# Mutating a nanobody against a DUF4429 domain-containing protein

The target, a DUF4429 domain-containing protein: MALFGGKDKEPEVEIFTAEPNERVFEFKKSKTIVRIDDYFIRIARKSNMSNMLLHGLDGEKSILLSAITAYQLKEPGATVGYLQLVYPGSADTKGGVFDAVKDENTVTFVKEDKQAILELKIAIETALKNKVQK

The starting nanobody, numbered sequentially along its chain: QVQLQESGGGLVQPGGSLRLSCAASGSLSNVVEVGWYRQVPGKERELVATIYFLGFTRFADSARGRFTISRGNAKNTVYLQMNNLKPEDTAVYYCWSRKPYSSGGDTWGQGTQVTVSS

Every structure and binding outcome here comes from prediction, and none has been measured.

## 1. Mutant F56Y

Binder F56, in CDR2, lies against target F16, T17, A18, V24, I33 and R35. Is there any binding penalty from F56Y?

Yes, a large one is predicted, and the starting design remains the parent sequence. The mutant cannot be placed reliably on the target. Tyrosine adds only a hydroxyl, so this largely nonpolar patch probably lacks the room or a hydrogen-bond partner for it.

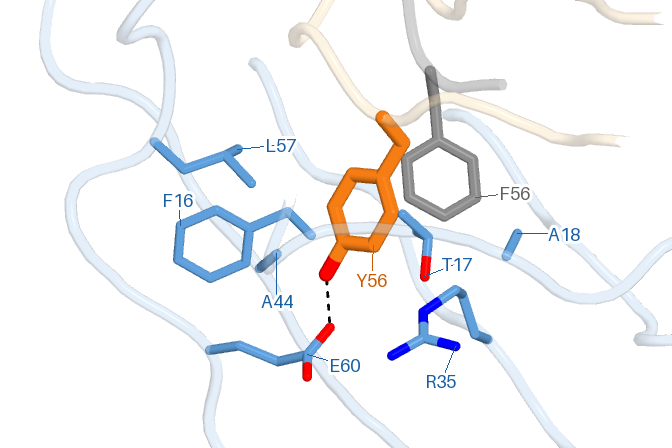
F56Y near target F16, T17, A18 and R35, with the old side chain gray, the new one orange and target residues blue. Throughout, dashed lines are the polar contacts of just the one model drawn; the discussion ignores those that don't recur across predictions.

## 2. Mutant V31W, F56N, R58N, Y101K

In the binder, V31 grazes target K28, F56 covers the patch around target F16, and R58 hydrogen-bonds to the target backbone at E19, P20 and E22. Y101, in CDR3, rests on target F25, A116 and E119. Do V31W, F56N, R58N and Y101K strengthen the binder's hold?

No, predicted binding gets far weaker, and the parent sequence stays. No trustworthy complex emerges. Replacing several well-connected side chains probably removes too much interface, though no single mutation can be blamed.

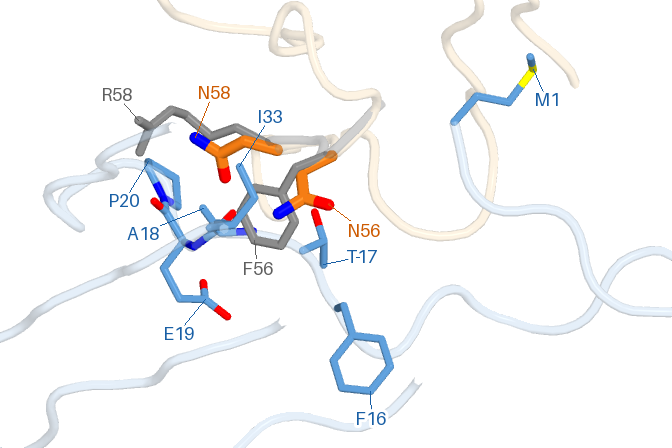
F56N and R58N, laid onto the earlier pose, near target F16, A18, E19 and P20.

## 3. Mutant F53Y

F53, in CDR2, leans on target K28 and hydrogen-bonds through its backbone to target E26. Can you tell whether F53Y damages the interface?

Binding is predicted to hold about level, so the parent sequence is unchanged. Y53 keeps both contacts, although binder L47 loses touch with target P20. Either ring can presumably lie along the lysine's hydrocarbon stem.

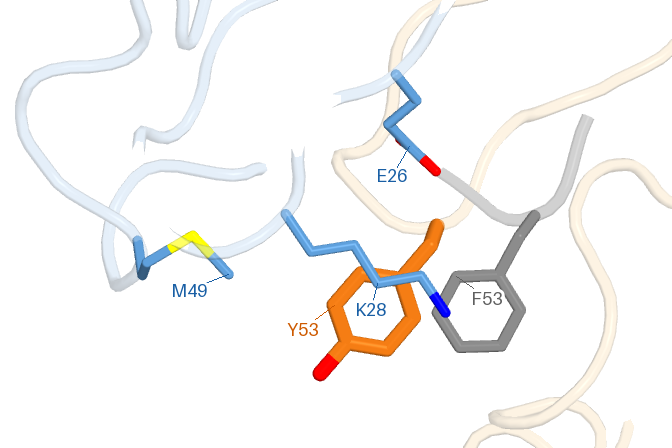
F53Y beside target E26 and K28.

## 4. Mutant S29R, F53L, F56N, Y101F

The backbone of S29, in CDR1, hydrogen-bonds to target K28, which binder F53 also touches. Binder F56 covers the nonpolar patch, and binder Y101 hydrogen-bonds to the backbone of target E26. Where do S29R, F53L, F56N and Y101F together belong: stronger binder, weaker binder or no change?

A much weaker binder is predicted, and the mutant is dropped. Its placement is uncertain. It shares F56N with mutant 2, and a small polar amide plausibly suits that patch poorly, but the other mutations may contribute.

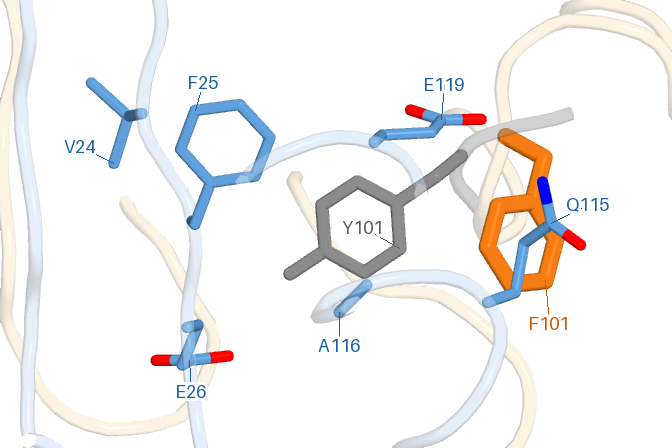
Y101F, laid onto the earlier pose, near target F25, E26, A116 and E119.

## 5. Mutant I51E, F59G

In CDR2, I51 makes no consistent target contact, and F59 only brushes target E14, T17, A18 and P20. Were the binder to carry I51E and F59G, how would it fare against the parent sequence?

It is predicted to fare far worse and is not kept. There is no dependable pose, and such light contacts hardly explain the loss. A charge at a usually buried position and a flexible glycine may unsettle CDR2 itself.

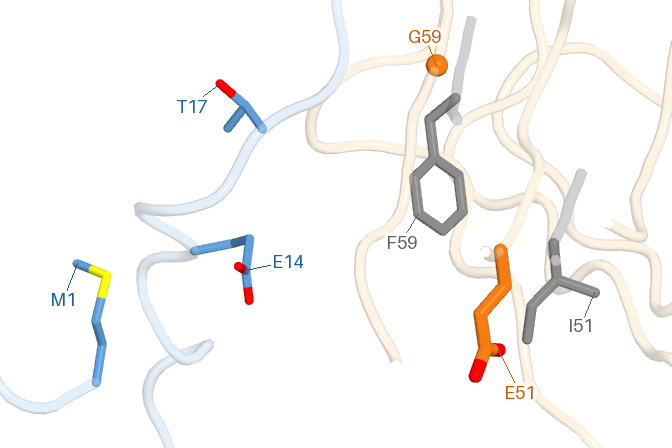
I51E and F59G with target E14 and T17.

## 6. Mutant Y52L, F53G

Binder Y52 sits against target V24 and E26, while its neighbor F53 meets target E26 and K28. Do Y52L and F53G carry a binding penalty?

Yes, a penalty is predicted, so the parent sequence stands. The mutant has no convincing docked position. Losing both rings probably removes packing surface over the target strand, and glycine may also loosen the loop.

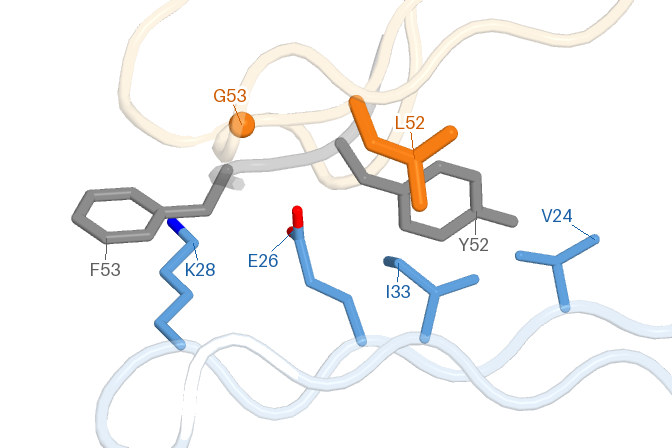
Y52L and F53G near target V24, E26 and K28.

## 7. Mutant R58Y, F59L

Binder R58 touches target A18 and P20 and hydrogen-bonds to the backbone of the same loop, which binder F59 skims. Do R58Y and F59L tighten the binder's grip?

No, computed binding is far weaker, and neither mutation is retained. The bound arrangement is unresolved. Arginine can donate hydrogen bonds to several backbone carbonyls at once, a role tyrosine probably cannot fill, although F59L may matter too.

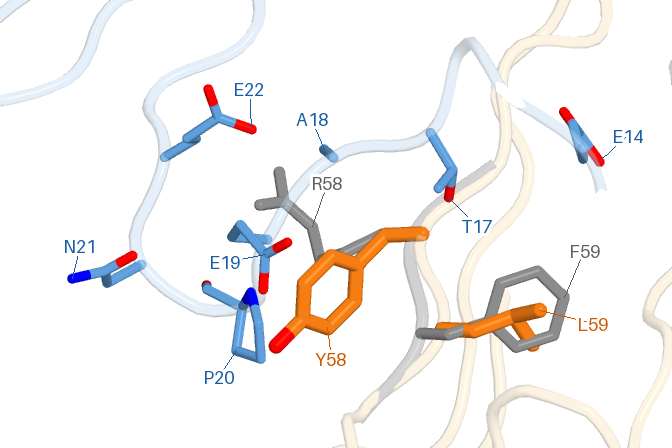
R58Y and F59L, laid onto the earlier pose, along target T17 to E22.

## 8. Mutant Y52F, F53Y, F56I, P100Q

Binder Y52 touches target V24 and E26, binder F53 meets target K28, and binder F56 covers the nonpolar patch. P100, in CDR3, has no lasting contact. Would Y52F, F53Y, F56I and P100Q damage the interface?

No, they are predicted to benefit binding, and this mutant becomes the parent sequence. The pose shifts. F52 and Y53 keep their predecessors' contacts, I56 settles on target F16 and I33, and Q100 touches target A116 and hydrogen-bonds to the backbone of target E26. Binder R98 gains a hydrogen bond to the backbone of target V24, binder R58 now lies against target E19, and binder T57 loses its bonds to target T17.

Keeping position 56 nonpolar while adding polar links from CDR3 may help, but the credit cannot be divided here.

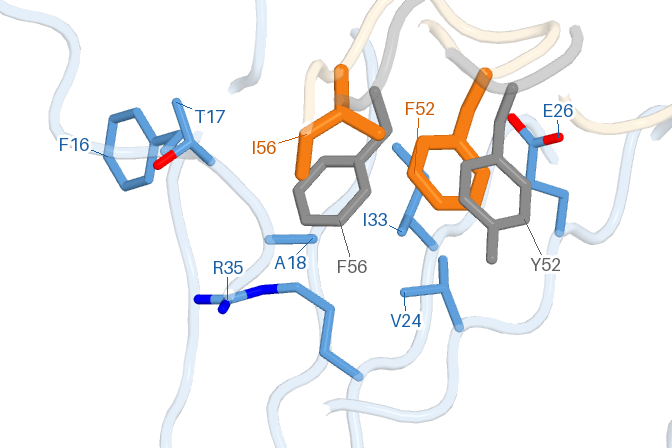
F56I and Y52F among target F16, V24, E26 and I33.

## 9. Mutant F52M, L54M

Binder F52 lies on target V24 and E26. L54, also in CDR2, fits against target E26, K31 and I33, with its backbone bonded to target E26 and K46. Do F52M and L54M give a stronger binder, a weaker binder or no change?

The prediction is a far weaker binder, which is set aside. Neither methionine packs against target E26, although M54 keeps the backbone bonds and gains packing with target K46. Flexible chains may fit this surface less snugly than a ring and a branched leucine.

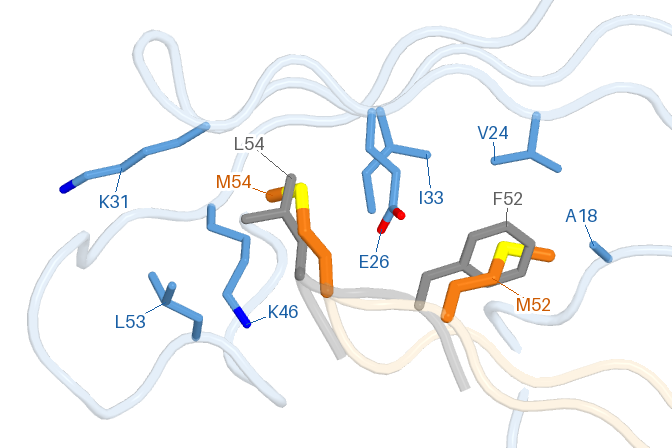
F52M and L54M near target V24, E26, K31, I33 and K46.

## 10. Mutant F52L, T57F

Binder F52 covers target V24 and E26. T57, in CDR2, hydrogen-bonds to target E14 and pairs backbone to backbone with target A18. How would a binder carrying F52L and T57F compare with the parent sequence?

It is expected to bind much worse and is discarded. Modelling finds no reliable complex. As in mutants 6 and 9, position 52 loses its ring, while F57 cannot replace the threonine's side-chain hydrogen bond; either could matter.

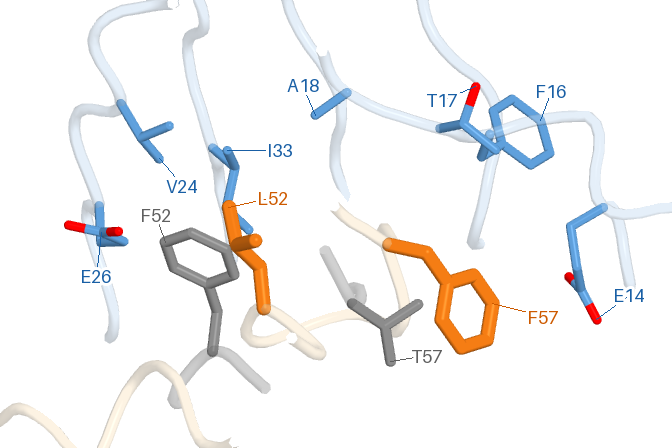
F52L and T57F with target E14, A18, V24 and E26.

## 11. Mutant L54W, T57N

Binder L54 nestles against target E26, K31 and I33, and binder T57 bonds to target E14. Is there any binding cost to L54W and T57N?

Yes, a cost is predicted, and the parent sequence is retained. W54 gains packing against target K28 and K46 but loses target I33 and its backbone bond to K46. N57 keeps only the backbone pairing with target A18. Binder Q100 gains packing on target E26, apparently too little to compensate. Tryptophan may be too bulky for the leucine's place.

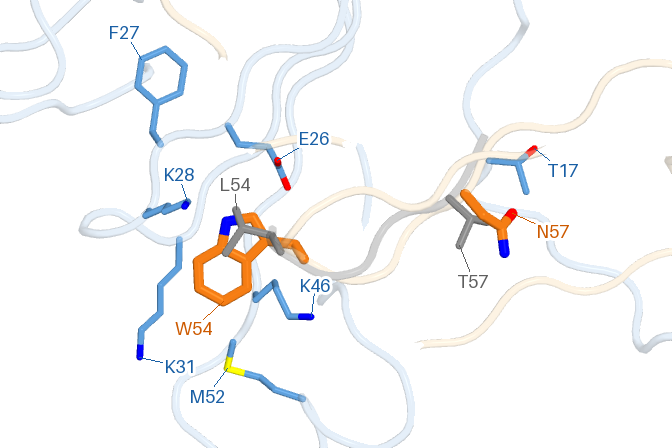
L54W and T57N near target T17, E26, K28, K31 and K46.

## 12. Mutant V31E, I56V

The backbone of V31, in CDR1, now hydrogen-bonds to target K28, and binder I56 touches target F16 and I33. Do V31E and I56V strengthen binding?

No, predicted binding stays roughly where it is, and neither is adopted. E31 makes no stable contact, while V56 keeps the isoleucine's partners, suggesting that a smaller nonpolar branch suffices. Among other rearrangements, binder T57 trades target E14 for T17, and binder R98 loses its bond to target V24.

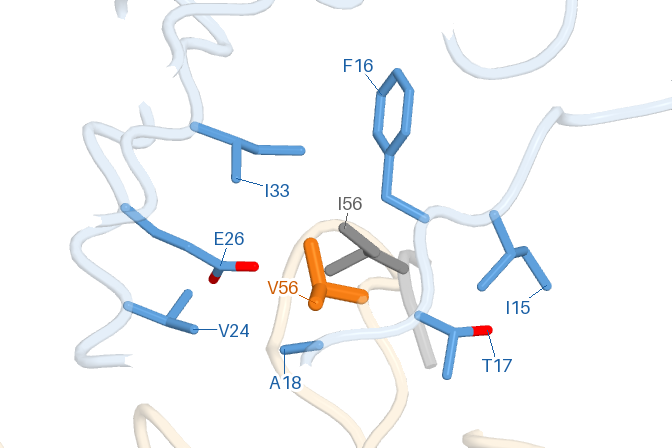
I56V beside target F16, V24 and I33.

## 13. Mutant T57K, R98K

Binder T57 hydrogen-bonds to target E14, and R98, in CDR3, to the backbone of target V24. Can you say whether T57K and R98K harm the interface?

They are predicted to improve it, and both enter the parent sequence. K57 lies against target E14 and forms a salt bridge with it, preserving the backbone pairing with target A18. K98 has no persistent contact, binder V31 loses its bond to target K28, and binder Q100 leaves target A116. The new charge pair is a plausible source of the gain, but T57K is not tested alone.

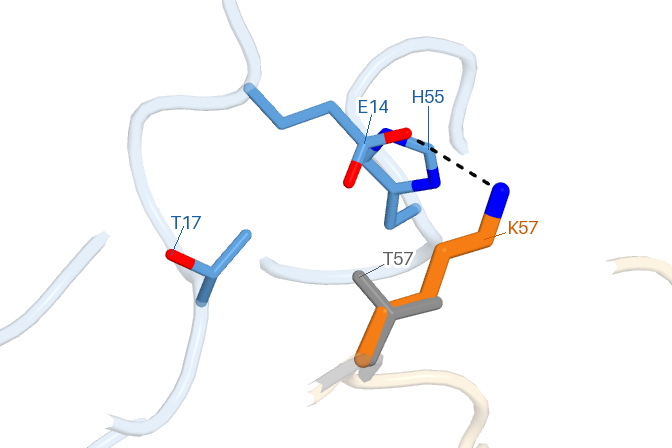
T57K with target E14 and T17.

## 14. Mutant Y53K, L54H, K57L, R58N

Binder Y53 and L54 hold the region around target E26, binder K57 pairs with target E14, and binder R58 grips the target loop from A18 to E22. Which bin fits Y53K, L54H, K57L and R58N together: stronger, weaker or unchanged?

Weaker, by a wide predicted margin, so the parent sequence stays. No credible pose is found. The mutations probably strip CDR2 of nonpolar packing, a salt bridge and hydrogen bonds all at once.

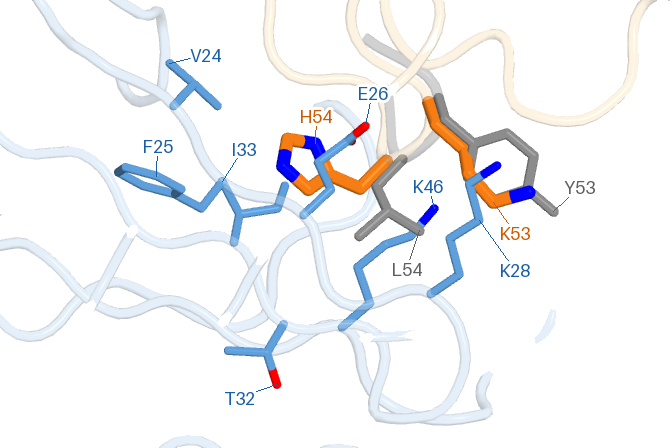
Y53K and L54H, laid onto the earlier pose, near target E26, K28, I33 and K46.

## 15. Mutant R58F

Binder R58 lies along target A18, E19 and P20 and hydrogen-bonds to the target backbone at E19, P20 and E22. Were the binder to carry R58F alone, how would it fare?

Far worse than the parent sequence in the prediction, and R58F is rejected. The mutant cannot be docked with confidence. Phenylalanine offers bulk but no side-chain donors, which suggests that this loop needs arginine's hydrogen bonds and reach. The losses in mutants containing R58N or R58Y fit that reading.

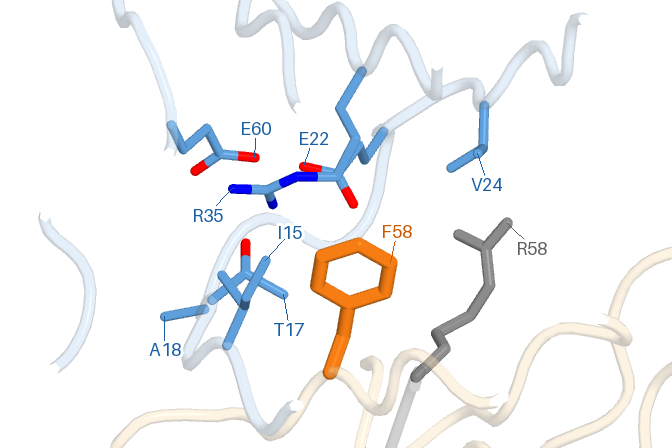
R58F near target T17, A18, E22 and V24.

## 16. Mutant F52Y

Binder F52 rests on target V24 and E26. Is there any penalty from F52Y, which restores the starting residue?

Yes, predicted binding is weaker, so F52 stays. Y52 touches the same residues, leaving the difference unexplained by contacts. The hydroxyl may be costly to shield from water, and the result suggests that Y52F contributes to the gain in mutant 8.

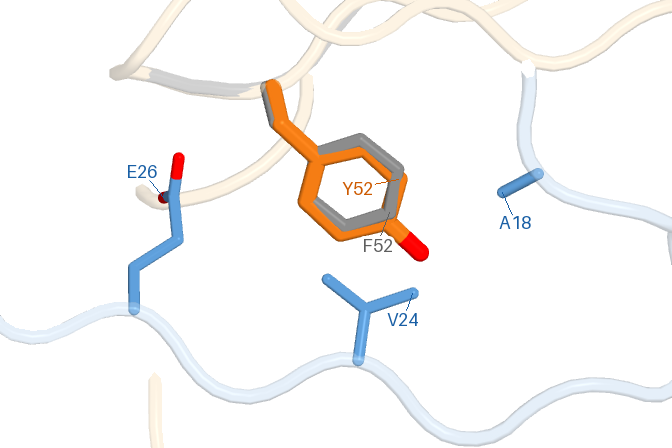
F52Y beside target A18, V24 and E26.

## 17. Mutant N30H

N30, in CDR1, has no regular partner on the target. Does N30H strengthen the binder's hold?

No, modelled binding is about the same, and the mutation is not carried forward. H30 also lacks a steady partner. The pose shifts and binder A24, L28 and V31 meet target L3, but contacts so near a possibly mobile chain end may be worth little.

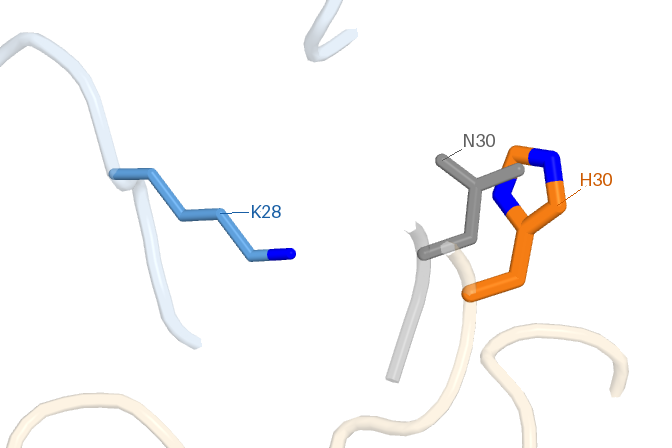
N30H with target K28.

## 18. Mutant V31T

In the current parent sequence, binder V31 makes no sustained target contact. Would V31T damage the interface?

No, binding is predicted to benefit, and V31T joins the parent sequence. T31 makes no sustained contact either, so contacts do not explain the gain. A polar residue of similar shape may better suit this part of CDR1.

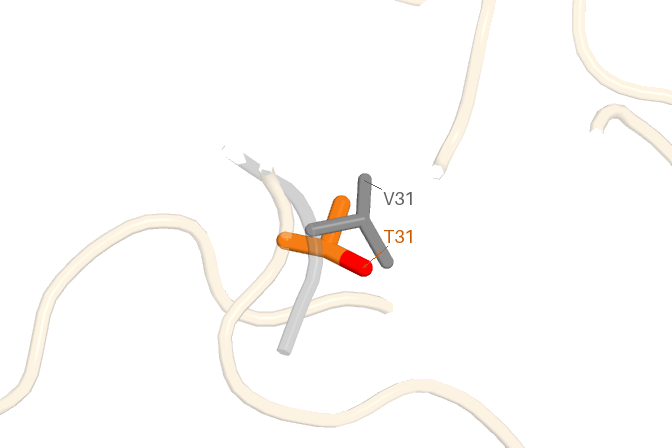
V31T, with no target residue close enough to be drawn.

## What this target wants from a binder

Mutant 18 is the best design overall, with far better predicted binding than the start. It carries V31T, Y52F, F53Y, F56I, T57K, R98K and P100Q.

Its sequence: QVQLQESGGGLVQPGGSLRLSCAASGSLSNTVEVGWYRQVPGKERELVATIFYLGIKRFADSARGRFTISRGNAKNTVYLQMNNLKPEDTAVYYCWSKKQYSSGGDTWGQGTQVTVSS

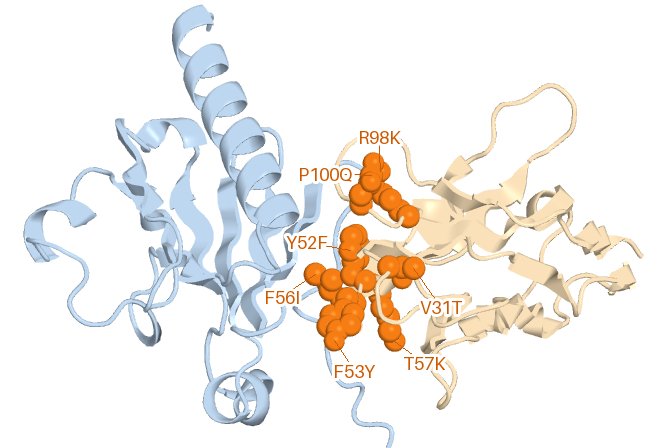
The whole final complex, with the target pale blue, the binder pale orange and side chains that differ from the start as orange spheres.

CDR2 carries most of this confidently modelled interface. The predictions favor arginine at binder position 58 to bond with the target's loop backbone, and phenylalanine over tyrosine at 52, against target V24 and E26. At binder position 56 they favor a nonpolar side chain against target F16 and I33, with isoleucine, valine and phenylalanine all accommodated. Position 53 accepts phenylalanine or tyrosine beside target K28.

Leucine at binder position 54 and lysine at 57 are also favored, though only on evidence from combined mutations. The final model keeps the backbone pairing of K57 with target A18 but does not show its salt bridge. Outside CDR2, binder Y101 lies against target F25, Q115, A116 and E119, framework L47 touches target P20, and framework R64 pairs with target E19. Threonine is preferred to valine at binder position 31 for reasons that remain unclear.

The predictions most directly disfavor tyrosine at binder positions 52 and 56 and phenylalanine at 58. Combined mutations also argue against losing the ring at 52, putting asparagine at 56, replacing L54 or Y101, and pairing a charge at 51 with glycine at 59.